The target is a DUF3558 domain-containing protein from Nonomuraea. The site is a face built mainly from β-strands, with a hydrophobic middle and many charged residues around its rim. A 63-residue minibinder lays two helices and an N-terminal loop across it. The structures and outcomes described here are all computational predictions, and none has been measured.

Target sequence: MRLGATSRMFAAALVCSAVLTGCSGEPEPPPQAEATKKLVADGDAVATWLGPRVTGLTKERADGPDRNSSCGPDQQRRFYIAKGDFTDPSKENPLSLVGTLKGELLSRGYHDEVVDNLDLWEDDTSVAVLVDPEARLTFILFARADSKPNVTIVGKTECYPRAG

Starting binder: VNEHFSKDELEAVKEMIETLEKMLKKAEKEAEKADGKEKEKKEKKIKFLKYTIDDLEDVINSQ

Predicted structure:
Amino acid sequence: MRLGATSRMFAAALVCSAVLTGCSGEPEPPPQAEATKKLVADGDAVATWLGPRVTGLTKERADGPDRNSSCGPDQQRRFYIAKGDFTDPSKENPLSLVGTLKGELLSRGYHDEVVDNLDLWEDDTSVAVLVDPEARLTFILFARADSKPNVTIVGKTECYPRAG
Amino acid sequence: VNEHFSKDELEAVKEMIETLEKMLKKAEKEAEKADGKEKEKKEKKIKFLKYTIDDLEDVINSQ
């Protein structure tokens, strides 16, 4: 039984809708190794920008084969997490910070999934989601003023077949 | 190469989920009171929050 076939069909349909109107000969998604390499590179670029503004910066990635129950038993995906605490909370604005991080990812081929008509700013917390439709990567950007960690960045790949 | 995220990172993701769930509940209440284009905007926000929460729950469930 191939449980991943449904996910591939959905992903292919989305790519056709987003990228091409004529879907004959549509390119395959990038190989997992290439998508993972970009995930890590882009996450590291965001974390590097954050470095001067935060303390306790951690960044983690799960680029080995492991549990991926969210994808189904024959599939896997990779995640990237970075987080940190504002060095000086009085100098940081979560909305402005998320806006700057969006700009970094926009320059790297991402598109803002939350367009101007959605207000994801509440109680000094700001959230944005950026998607690279060609690399099939997603980053979720989260910043808040009143609680630590003040910044959390989560990146993910699409679901891929497990190695083997 | 880390095969699992640390407890602190997973807690940070859980807190993101909690924050988004509060935003979702507020958006749902606002959609009930809204009409026309304002209601359509709130419904789009609701869908977006649900998808984002699902993505973050995938992090937790992958561990």

Each variant edits the baseline, meaning the best binder so far, which at first is the starting sequence.

The first variant makes two edits in the binder's second helix, D55→N and D58→Q. D55 forms a salt bridge with target K156, while D58 forms one with target R77 and rests against S70 and F79. The pair is predicted to improve binding and becomes the baseline. N55 hydrogen-bonds to K156, and Q58 to both R77 and K156. Nearby, binder F48 and T52 gain hydrophobic contacts. Neutral amides may satisfy these basic residues at a lower desolvation cost than acids, though neither edit is tested alone.

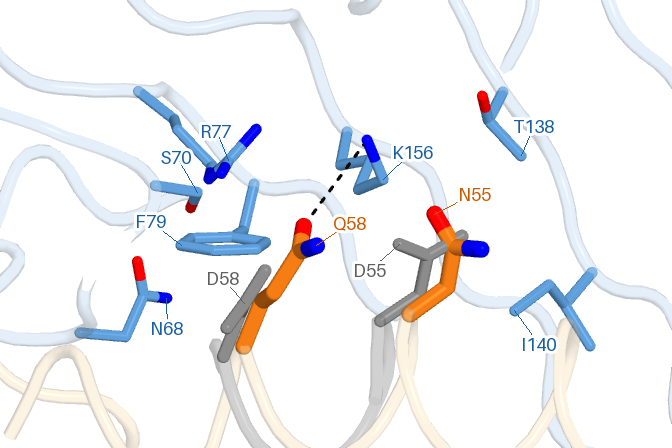
D55→N and D58→Q near target R77, F79 and K156, with old side chains in gray, new ones in orange and target residues in blue. In every panel, a dashed line is a polar contact in that particular model; the text goes by what most predictions agree on, which may be fewer bonds.

F5→L changes an N-terminal loop residue that lies against target E60, R61, A62, F79 and I81. Predicted binding is about the same, and F5 stays. Leucine keeps E60, A62 and I81 but no longer reaches R61 or F79, so a smaller hydrophobic group seems enough here.

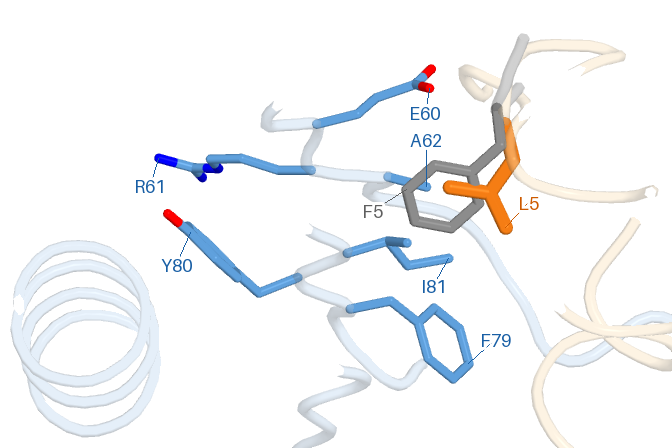
F5→L with target E60, R61, A62, F79 and I81.

In the first helix, E15→A removes a salt bridge to target R144. This makes no real difference to predicted binding, so the baseline stands. Alanine hardly reaches R144, which now hydrogen-bonds to binder T19. Either that bond compensates or the salt bridge contributes little.

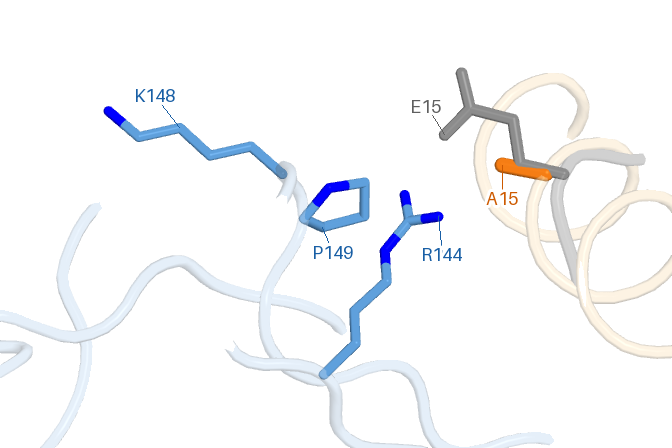
E15→A beside target R144, K148 and P149.

The next variant combines D8→S with Q58→D. Binder D8 touches target K83, and Q58 hydrogen-bonds to target R77 and K156. Binding is predicted to hold steady, and neither edit is kept. S8 hydrogen-bonds to K83, while D58 forms salt bridges with both R77 and K156. The tolerance for an acid at 58 hints that N55 matters more in the first variant, although D8→S clouds the comparison.

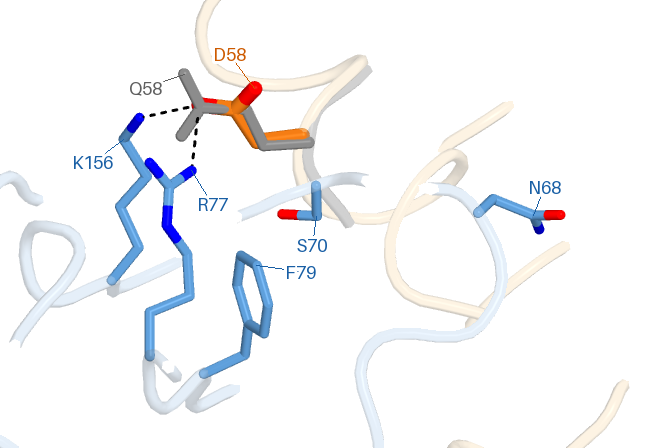
Q58→D among target N68, S70, R77, F79 and K156.

Y51→W and N55→Q enlarge two residues of the second helix. Y51 sits on target V114 and V129, and N55 hydrogen-bonds to target K156. The prediction is essentially unchanged, as is the baseline. W51 touches V129 and T138, and Q55 preserves the K156 bond, suggesting that either amide can serve this lysine.

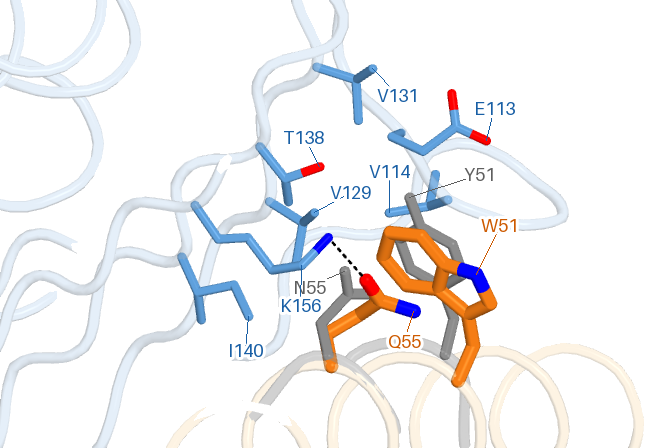
Y51→W and N55→Q near target V114, V129, T138 and K156.

L49→F puts an aromatic ring where the binder's leucine meets target L120. Predicted binding neither rises nor falls appreciably, and L49 remains. The ring finds only the same partner, so its extra surface probably goes unused.

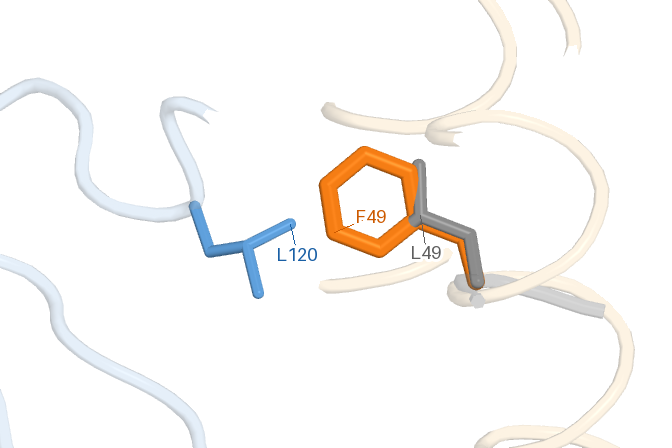
L49→F next to target L120.

E3→Q neutralizes a loop residue that only grazes target A62, D63 and G64. The effect on predicted binding is negligible, and the edit is dropped. Q3 touches target R67, while binder F5 loses R61. The charge at this peripheral position appears to matter little.

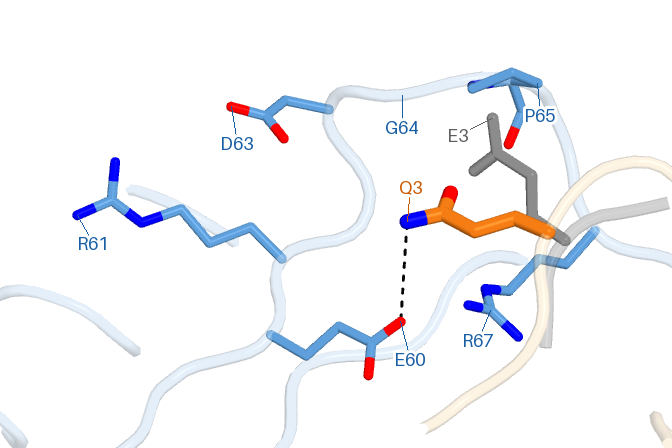
E3→Q near target D63, G64, P65 and R67.

V1→F changes the binder's first residue, which has no stable target contact in the baseline. This edit is predicted to improve binding and joins N55 and Q58 in the new baseline. The ring settles against target T36, L39 and V40, from a helix, and R61, A62 and R78, from the strands. Binder E9 also gains a salt bridge with target K83. Phenylalanine likely anchors the loose terminus by covering a partly hydrophobic patch that valine does not fill.

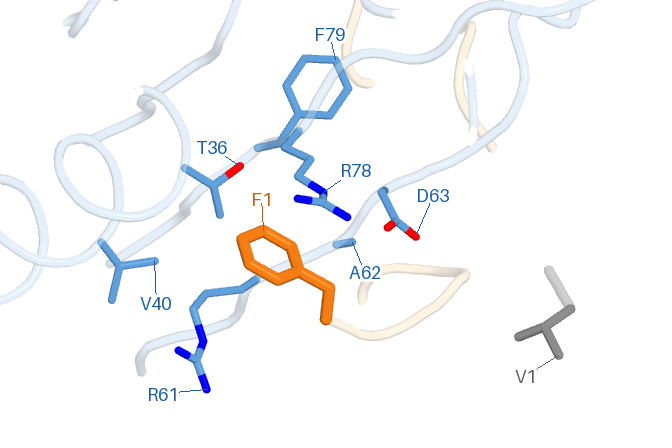
V1→F with target T36, V40, R61, A62 and R78, the old binder being laid onto the new pose.

N2→P alters the neighboring residue, whose backbone hydrogen-bonds to the backbones of target R61 and D63. Predicted binding stays level, so N2 is retained. Proline keeps the D63 bond and rests against R61, but has no amide hydrogen to donate and loses the R61 bond. Its rigidity may offset that loss.

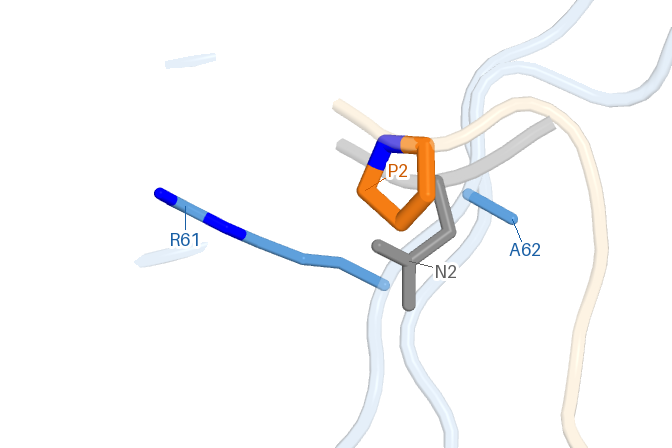
N2→P beside target R61 and A62.

N2→W and N55→W replace the asparagine that pairs with the target backbone at R61 and D63 and the one that hydrogen-bonds to target K156. Together they are predicted to impair binding and are set aside. W2 keeps its backbone bonds. W55 spreads over target T138, I140, V154, G155 and K156, but the hydrogen bond is gone, and binder T52 loses target V129. A bulky ring displacing the lysine's polar partner is the likelier cause, though the edits are not separated.

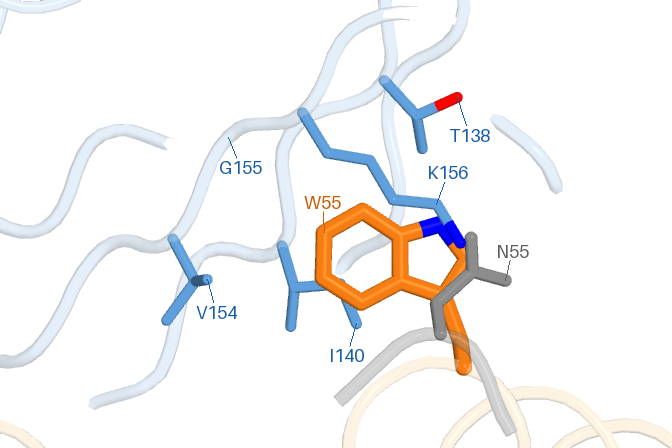
N55→W against target T138, I140, V154, G155 and K156.

Near the end of the second helix, S62→L replaces a serine that touches target F79. The substitution is predicted to impair binding, and serine stays. Leucine contacts target G64 instead of F79, which suggests that a larger side chain fits poorly where the small one sits.

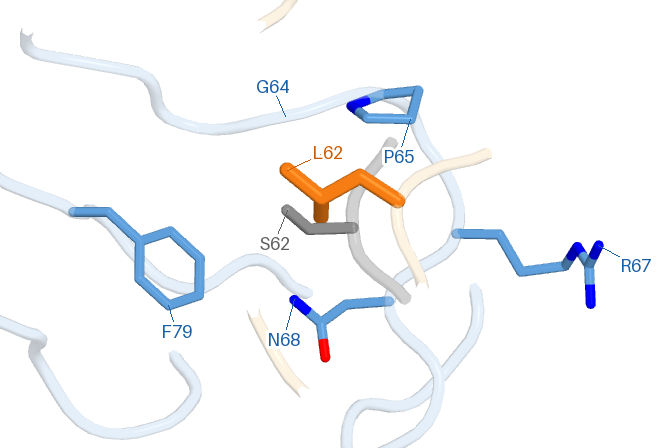
S62→L near target G64, P65, R67, N68 and F79.

V59→P changes another binder residue resting on target F79. It is predicted to impair binding severely and is discarded. Proline still touches F79, but contacts disappear far away, including binder M23 with target E122 and binder L49 with target L120. Proline cannot donate a helical backbone hydrogen bond, so it probably distorts the second helix and shifts how the binder sits.

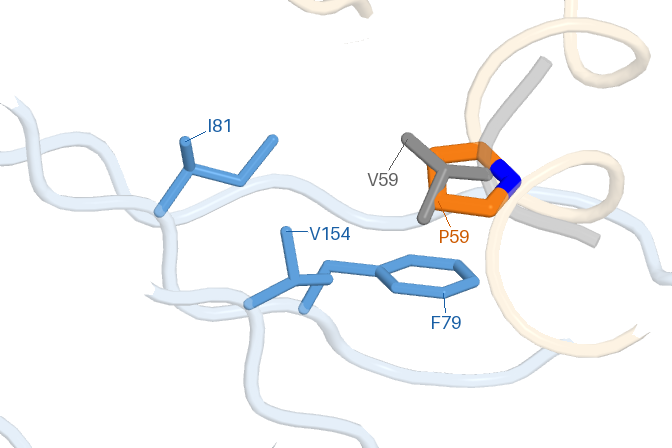
V59→P with target F79, I81 and V154.

E9→S comes paired with L49→I. Binder E9 hydrogen-bonds to target T58, forms a salt bridge with K83 and touches I81, but also lies close to the like-charged E60. Binder L49 meets target L120. Predicted binding is little changed, and the baseline holds. S9 hydrogen-bonds to E60 and keeps I81, while I49 almost loses L120. Relief from charge repulsion may balance the lost contacts.

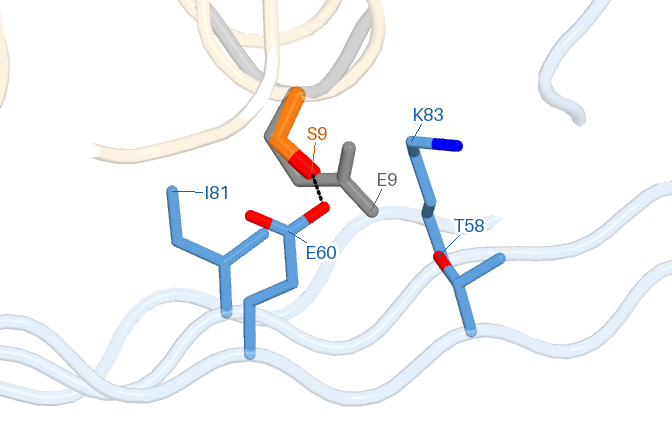
E9→S among target T58, E60, I81 and K83.

The next edits are F1→V and E9→M. F1 covers the target patch around V40 and R78, and E9 lies among target T58, E60, I81 and K83. The variant comes out about even with the baseline in predicted binding and is not adopted. V1 touches only R61 and D63. M9 lies along target T58, K59, E60, I81 and K83, and binder D8 takes over the K83 salt bridge. Since F1 is favored on its own, methionine may be making up for its loss by packing without repelling E60, but E9→M is not tried alone.

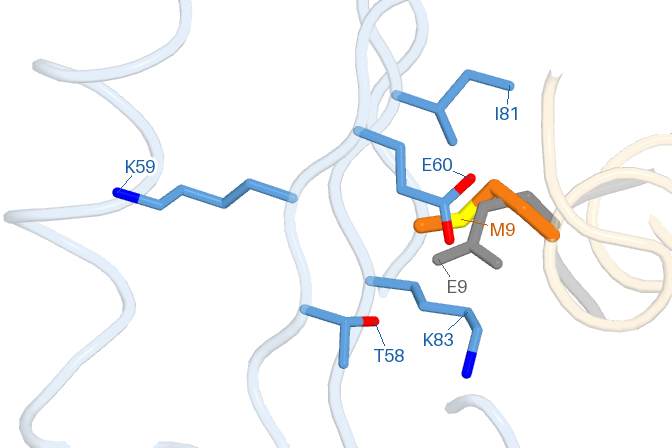
E9→M with target T58, K59, E60, I81 and K83.

F48→W and S62→V both add bulk to the second helix. F48 nests among target V114, L120, V127, A128 and V129, and S62 touches target F79. The combination is predicted to impair binding, so both original residues stay. W48 gains V115 but loses V114 and L120. V62 keeps F79, while binder Q58 no longer rests against target R77. Either edit could be responsible, since the indole sits differently and enlarging position 62 is already unfavorable with leucine.

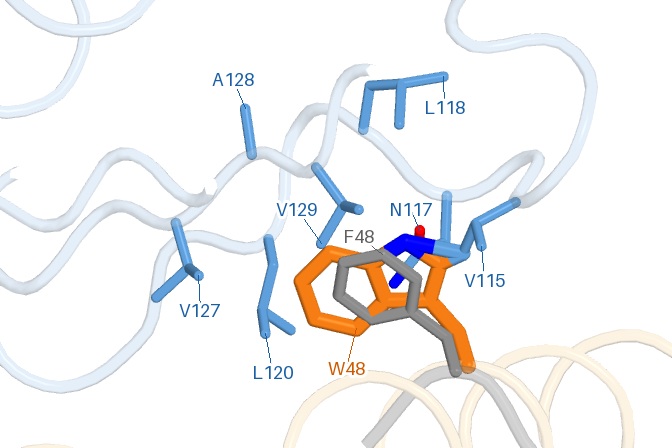
F48→W near target V115, L120, V127, A128 and V129.

K41→Y and V59→W introduce aromatics at opposite ends of the second helix. K41 forms a salt bridge with target D119, and V59 rests on target F79. This variant is predicted to impair binding sharply and goes no further. Y41 trades the salt bridge for contact with L118 and a hydrogen bond to the D119 backbone. W59 reaches F79, I81 and V154, yet binder Q58 loses F79 and binder L49 loses L120. Tryptophan may wedge the helix away from the strands, though the lost charge pair could also contribute.

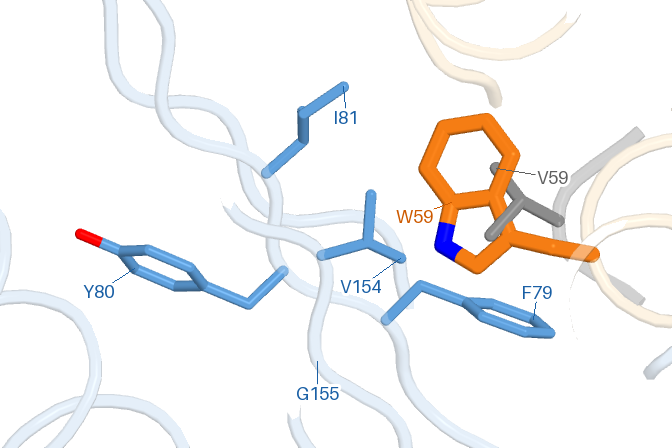
V59→W against target F79, I81 and V154.

At the binder's C-terminal end, N61→T and S62→Q replace residues touching target N68 and F79, respectively. These edits are predicted to impair binding and are not carried forward. T61 has no stable partner, while Q62 still touches F79. The loss of N68 may matter, but the result also fits a preference for a small residue at 62, whether the larger alternative is polar or hydrophobic.

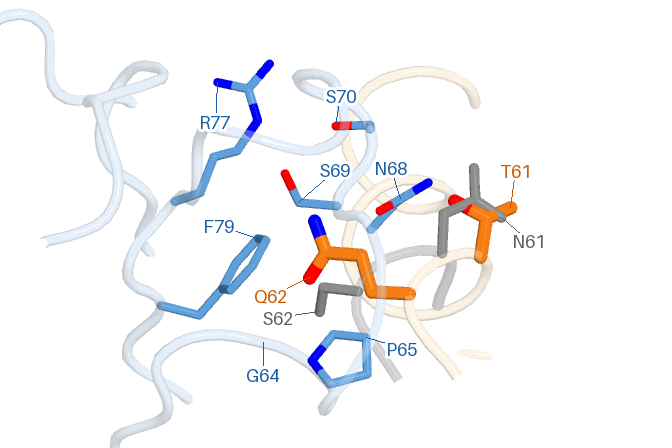
N61→T and S62→Q near target N68, S70, R77 and F79.

T52→V and L56→F act at the center of the interface, where T52 lies on target V129 and I140, and L56 on I140 and V154. The pair is predicted to impair binding substantially and is left out. V52 keeps the same partners and F56 adds T138, but binder M16, F48 and L49 lose target V154, A128 and L120, respectively. Valine is about the size of threonine, so crowding by the ring is the more plausible cause, although neither edit is isolated.

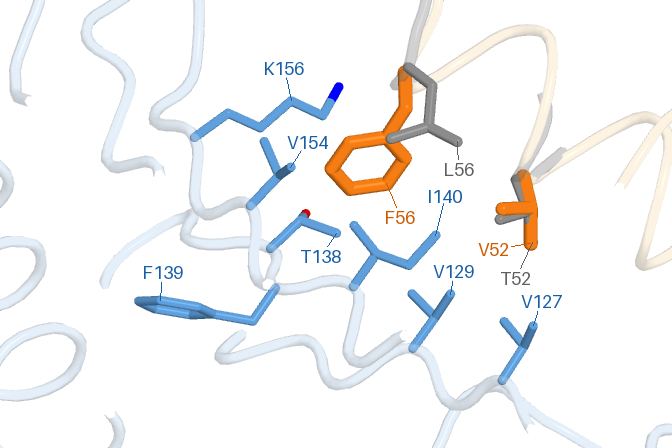
T52→V and L56→F over target V129, T138, I140 and V154.

The best design carries V1→F, D55→N and D58→Q. It is predicted to bind far better than the starting binder, with a confidently modelled interface.

Final binder: FNEHFSKDELEAVKEMIETLEKMLKKAEKEAEKADGKEKEKKEKKIKFLKYTIDNLEQVINSQ

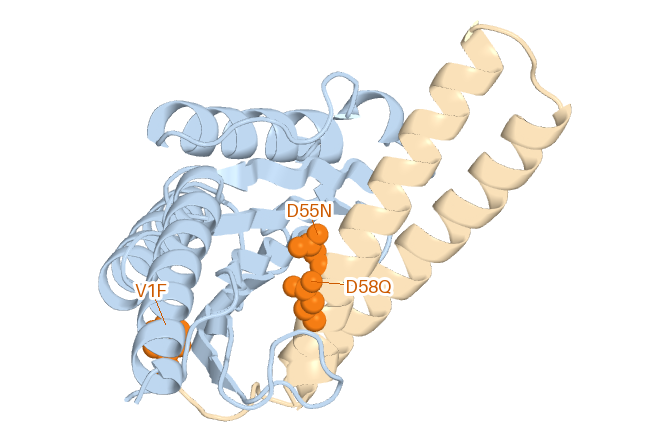
The final complex, with the target in pale blue, the binder in pale orange and side chains that differ from the start as orange spheres.

For this target, the predictions favor a closely fitted hydrophobic center with polar partners at its rim. Binder F48, T52 and L56 cover the target surface from L120 through V127, V129 and I140 to V154, and V59 rests on F79. From the first helix, M16, T19 and L20 cover target F142, T152 and V127, though these positions are untested. At the N-terminus, the predictions favor phenylalanine at 1 for the patch around target V40 and R78, backbone pairing at 2, and a hydrophobic residue at 5. They also favor an amide at 55 for target K156, an amide or acid at 58 for R77 and K156, and a small serine at 62.

Positions 3, 8, 9, 15, 49 and 51 tolerate the changes tried, without a predicted gain. The clearest things to avoid are proline at 59 and a larger residue at 62. Bigger aromatics at 48, 55, 56 and 59 are also suspect, although each appears only alongside another edit. Along the second helix, extra bulk often reaches more target residues while predicted binding falls, so the predictions favor side chains that fit the space already there.